Mutations in a minibinder against an Aeromonadaceae peptidase M15A domain protein

The target is a peptidase M15A C-terminal domain-containing protein from Aeromonadaceae.

Target sequence: MQLTDACSDYFTFEMLFHCGETWRHVRCDNEPSESSSWLAYQALAKSVLDPLVKEFGQPELTFGFCGHGLRRAILRHPKPGIAPRLDQHAASERNRAGQLVCPRMGAAVDLIYPTISSAHIAHWLASHTPFDRIYFYCNDRPVHISHGPLQSRAMAHLIEQQGRRLPRALSLSTLQGWL

Starting binder sequence: MNKKFRIGNNIVSDLVWDFLEQVDIDEMSEEELFEHFLIAYYPEVKDKELIEELKKLFKKAKKTYISYL

Predicted complex (target, then binder):
Amino acid sequence: MQLTDACSDYFTFEMLFHCGETWRHVRCDNEPSESSSWLAYQALAKSVLDPLVKEFGQPELTFGFCGHGLRRAILRHPKPGIAPRLDQHAASERNRAGQLVCPRMGAAVDLIYPTISSAHIAHWLASHTPFDRIYFYCNDRPVHISHGPLQSRAMAHLIEQQGRRLPRALSLSTLQGWL
Amino acid sequence: MNKKFRIGNNIVSDLVWDFLEQVDIDEMSEEELFEHFLIAYYPEVKDKELIEELKKLFKKAKKTYISYL
């Protein structure tokens, strides 16, 4: 599989791997080393993102695949309040010891629509797609959405308290209060 | 084994992993991390014995999470 290949009906792999301000600033090589990571992004696009595009049109992708090079660049210049850890933006990539960076595997993107609230998007994704994780901040911030083998269907509201990012379990009813 | 505290499709270790992804582990003690984990996922649990069970599961899952960093 190559960057220019169609990943799904509405996405190429390049759209999912070369997106967002961070990648555009760094412009490093950011292709998965593992074939299972390519397949995981294909599954995310076909199962979750294509239905979203059919409903609302193309989103702005603010972050996508995070390979070793991009991860290293982020860790050298971390933004305040952000502490990247083992998450599904790494898909099935492995570290130098051969361990999965994210043992849950799967794939994730962050997305936003300029004219549609993120609570509405998150609520729709939770109601209509086979998602694994949704992270919601507030209406004017991107939504983190993943697909993965565990299909945990777990949602978190990421709040800030005393300068720290803290997750809280999120339900559909709570999310509806944001609409 | 972990059905006692299950939330939907998630066992305790799944929830610990999800929690630790989202926080800056280096800015908090293990006690602070556990307290916020309880608030996030088990706010209704008040029984001291159940809290100690959750704390043991949290510590075990955190040790595994750290081994992947």

All structures and outcomes are computed rather than measured, with each effect drawn from a comparison of predicted interfaces.

The binder carrying D18→P + L20→R is predicted to fall far short of the starting design in binding the target. In the binder's first helix, D18 forms a salt bridge with target R133 and a hydrogen bond with target Y135, while L20 only grazes target R85. The variant cannot be placed reliably on the target. Proline removes the acid and may distort the helix, and arginine may repel R85, but the two effects cannot be separated. Neither mutation is kept.

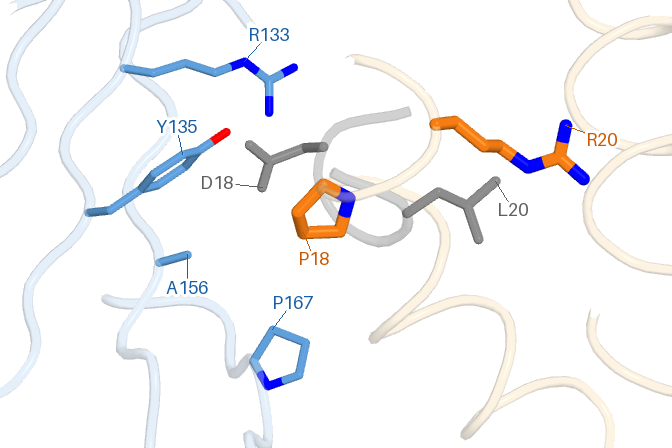
D18→P + L20→R, with old side chains in gray, new ones in orange, and target R133, Y135, A156 and P167 in blue. Here and below, any dashes link polar atoms that lie close in one sampled model; the discussion ignores those that don't recur across predictions.

The Q22→L variant's predicted grip on the target is tighter than that of the starting design. Both side chains lie against target Y135, L158 and P167, and the backbone hydrogen bond to target R165 persists. Leucine probably suits this largely nonpolar patch better than an amide does. Although binder D18 loses its hydrogen bond to Y135, the mutation is carried forward.

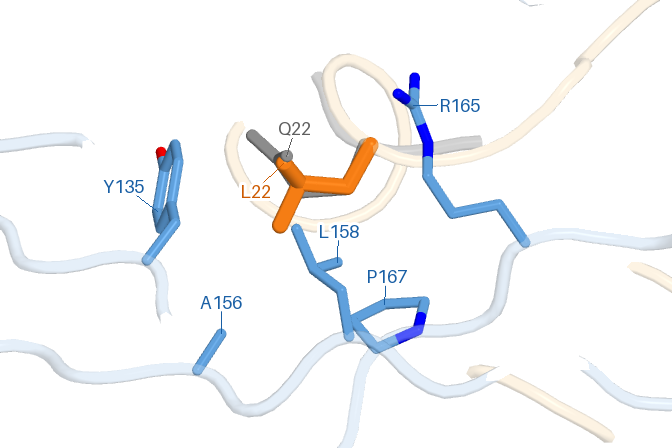
Q22→L with target Y135, A156, L158, R165 and P167.

Under S67→A, the interface is expected to become stronger. Neither residue, in the binder's third helix, makes lasting contact with the target. Elsewhere, binder Y68 gains a hydrogen bond to the backbone of target L100, binder I25 and L69 meet target R85, and binder D18 stops resting against target R133. Alanine favors helices and may act indirectly by steadying this one. It is kept.

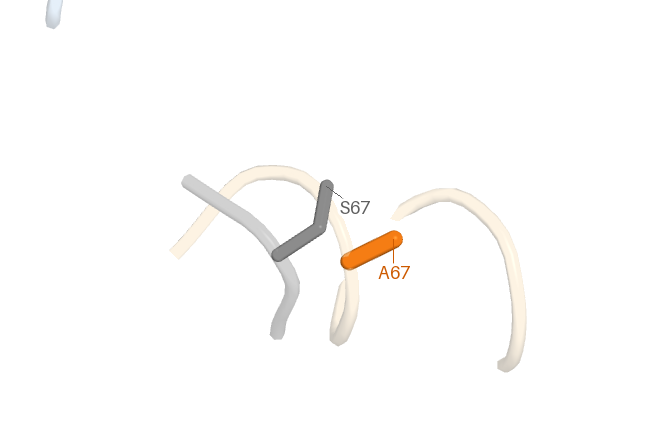
S67→A, with no target residue near enough to draw.

With Y65→Q, the binder is predicted to bind far less readily. Y65, also in the third helix, leans on target L86, whereas glutamine finds no stable partner. Binder W17 loses L86 too, and the backbones of binder L20 and V23 lose their hydrogen bonds to target R85. The aromatic ring appears to support the wider fit around this target loop, and Y65 stays.

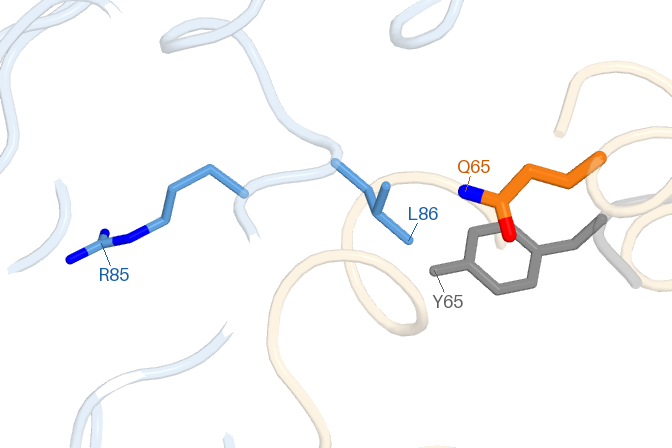
Y65→Q with target R85 and L86.

Modelling suggests that L69→V has little effect on recognition of the target. The binder's terminal leucine touches target R85 and L86, while the shorter valine reaches only L86, and binder I25 also parts from R85. These particular contacts with R85 seem dispensable. The best design so far keeps L69.

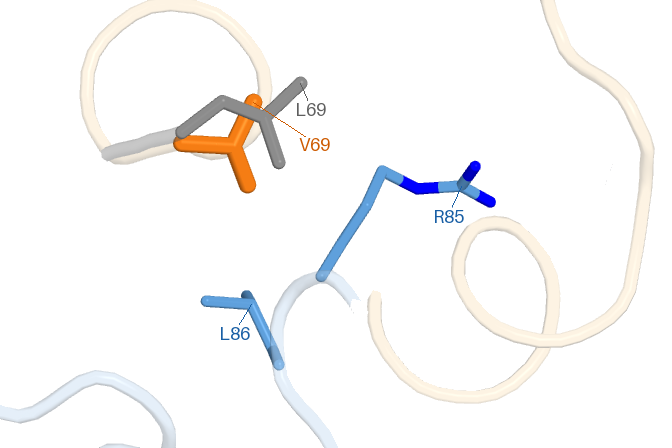
L69→V with target R85 and L86.

The binder carrying E21→R greatly underperforms the best design so far in predicted binding. E21, in the first helix, contacts target L86. Arginine keeps that contact, bonds to the L86 backbone and reaches target D87, but brings a positive charge close to target R104. Repulsion there may explain why binder W17 leaves L86 and binder L20 and V23 lose their backbone bonds to target R85. The mutation is dropped.

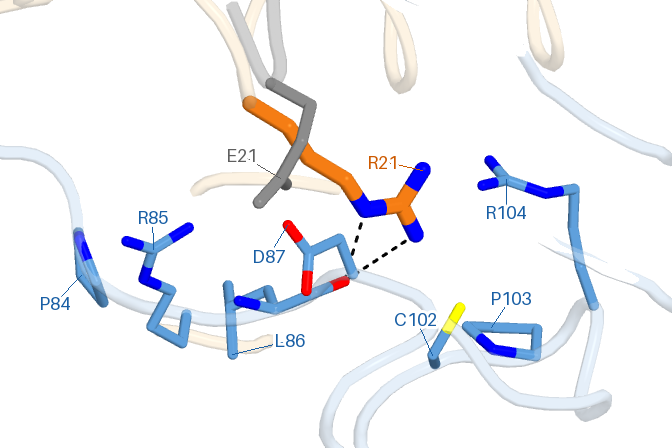
E21→R with target P84, R85, L86, D87, C102, P103 and R104.

The L22→M + V23→L variant's modelled grip is looser than before. Methionine retains target Y135, L158 and P167, adds A156 and restores a backbone bond to R165 that the best design so far lacks. In the adjoining binder loop, L23 contacts target R85 and P167 as valine does. Binder D18 regains packing with target R133, and binder I25 loses R85. These contacts do not explain the decline or assign it to either mutation, and both are discarded.

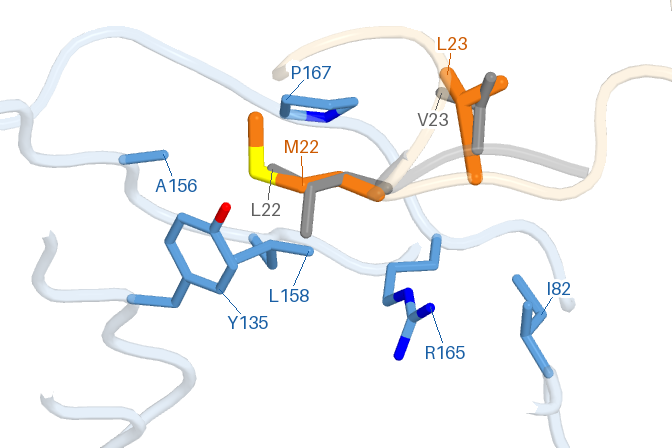
L22→M + V23→L with target I82, Y135, A156, L158, R165 and P167.

Under D24→E, the computed interface becomes neither clearly stronger nor weaker. Binder D24 lies in a loop and just brushes target R85. Glutamate makes no persistent contact, and binder I25 loses R85. This peripheral position seems to accept either acid, and D24 remains.

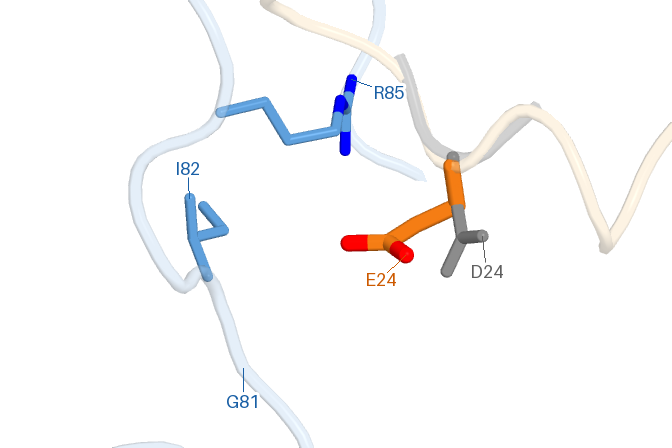
D24→E with target G81, I82 and R85.

With N9→G, the binder is expected to bind about as before. N9, in a binder loop, hydrogen-bonds to the backbone of target Q151 and touches target S152. Glycine gives up both, which suggests that they add little, perhaps because water serves these polar groups equally well. N9 is retained.

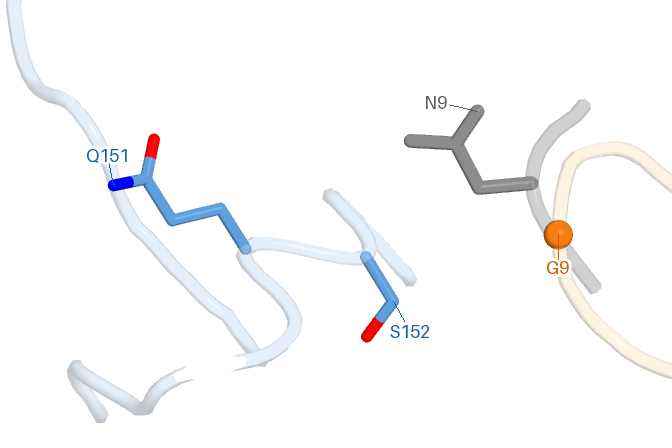
N9→G with target Q151 and S152.

The predictions indicate that H36→Q enhances recognition of the target. From the binder's second helix, glutamine preserves histidine's contact with target L166 and adds a hydrogen bond to target R168. Its flexible amide is a good acceptor for arginine, which plausibly accounts for the gain. Binder D18 also settles against target R133, while binder I25 leaves target R85. Q36 joins L22 and A67 in the best design so far.

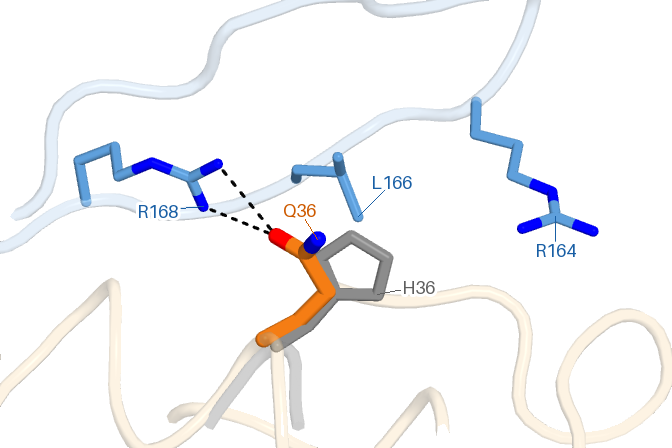
H36→Q with target R164, L166 and R168.

The binder carrying T64→I is predicted to bind less well than the best design so far. Neither residue at this third-helix position engages the target consistently, and the only change is a new contact between binder E21 and target D87. The contacts offer no clear cause, and T64 stays.

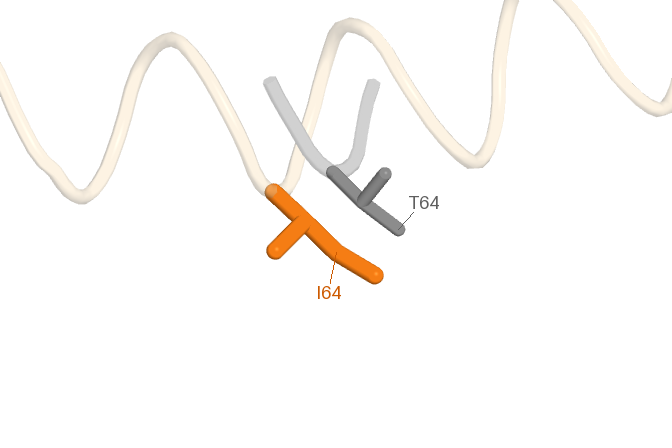
T64→I, with no target residue near enough to draw.

The A40→D variant's predicted hold on the target is far looser. A40, in the second helix, forms a backbone-to-backbone hydrogen bond with target A169, a strand residue. With aspartate, no dependable bound arrangement emerges. Such close backbone pairing probably leaves little room or water for a larger, charged side chain. The mutation is not adopted.

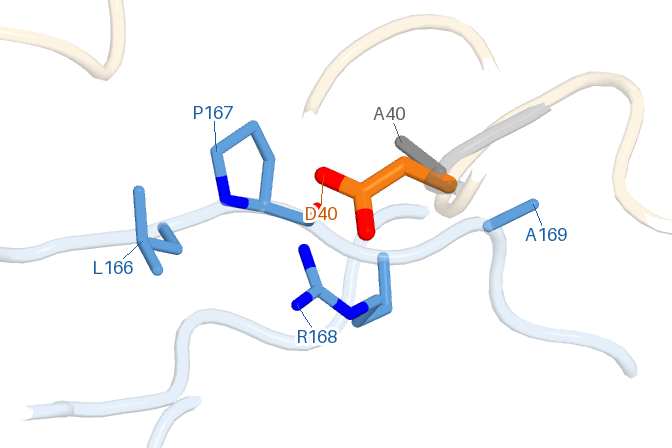
A40→D, laid onto the earlier design's pose, with target L166, P167, R168 and A169.

Under Y68→F, the interface is predicted to become much weaker. Phenylalanine still lies against target L86, L100 and P103 and even adds V101, but lacks the hydroxyl that bonds to the L100 backbone. Binder L20 and V23 lose their bonds to target R85, although binder E21 gains one to the backbone of target D87. The hydroxyl appears to position the third helix in a way that extra packing cannot replace, and Y68 is kept.

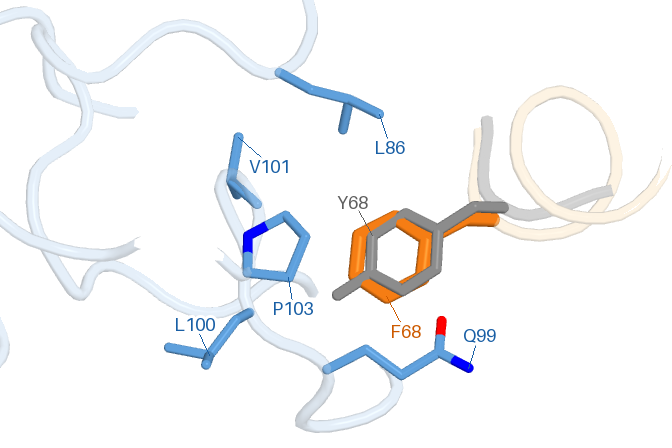
Y68→F with target L86, Q99, L100, V101 and P103.

With L20→Q, the binder is expected to bind far less readily. The backbone hydrogen bond from this position to target R85 disappears, as do the contacts of binder N9 and N10 with the target's Q151–S152 segment. Since glutamine has the same backbone, leucine's side chain probably helps hold the binder in shape. That loss could also have contributed to the outcome of D18→P + L20→R. L20 stays.

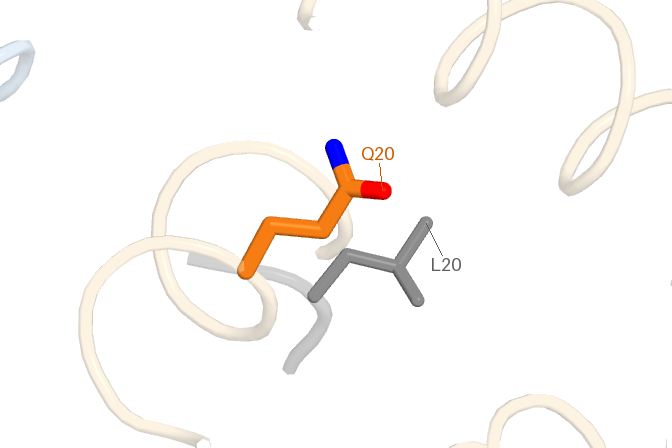
L20→Q, with no target residue near enough to draw.

Modelling suggests that N10→M + K56→E improves recognition of the target. Binder loop residue 10 trades a hydrogen bond to the backbone of target S152 for packing against target R133 and S152. Binder N9 shifts its hydrogen bonding from target Q151 to S152 and the L150 backbone, and binder D18 loses its packing with R133. Position 56, in the third helix, has no stable target contact in either form. Methionine may cover the nonpolar stem of R133, and glutamate may suit this arginine-rich site from a distance, but neither is tested alone. Both are kept.

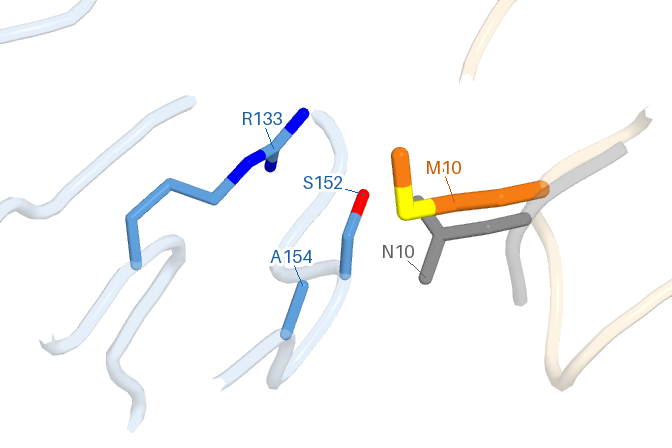
N10→M with target R133, S152 and A154.

The best design overall carries N10→M + Q22→L + H36→Q + K56→E + S67→A. It has a confidently modelled interface and is predicted to bind far better than the starting design.

Final binder sequence: MNKKFRIGNMIVSDLVWDFLELVDIDEMSEEELFEQFLIAYYPEVKDKELIEELKELFKKAKKTYIAYL

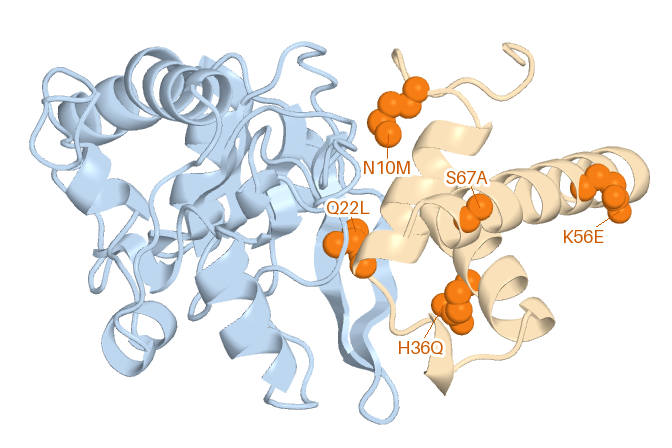
The whole final complex, with the target in pale blue, the binder in pale orange and side chains that differ from the start as orange spheres.

Against this target, the predictions favor aromatic binder residues W17, Y65 and Y68 around target L86, with the Y68 hydroxyl bonded to the backbone of target L100. Along the target's strands, they favor binder L22 on the Y135, L158 and P167 patch, a hydrogen-bond acceptor such as Q36 beside R168, and a small residue such as A40 at A169. They also prefer acids at binder positions 18 and 21, near target R133 and R104, and the pair M10 and E56. Binder L20, T64 and A67 are favored over the alternatives tried, probably for indirect reasons, while positions 9, 24 and 69 tolerate the substitutions tested. The predictions argue against a positive charge at binder position 21, aspartate at 40, glutamine at 20 or 65, phenylalanine at 68, and the pairs P18 with R20 and M22 with L23.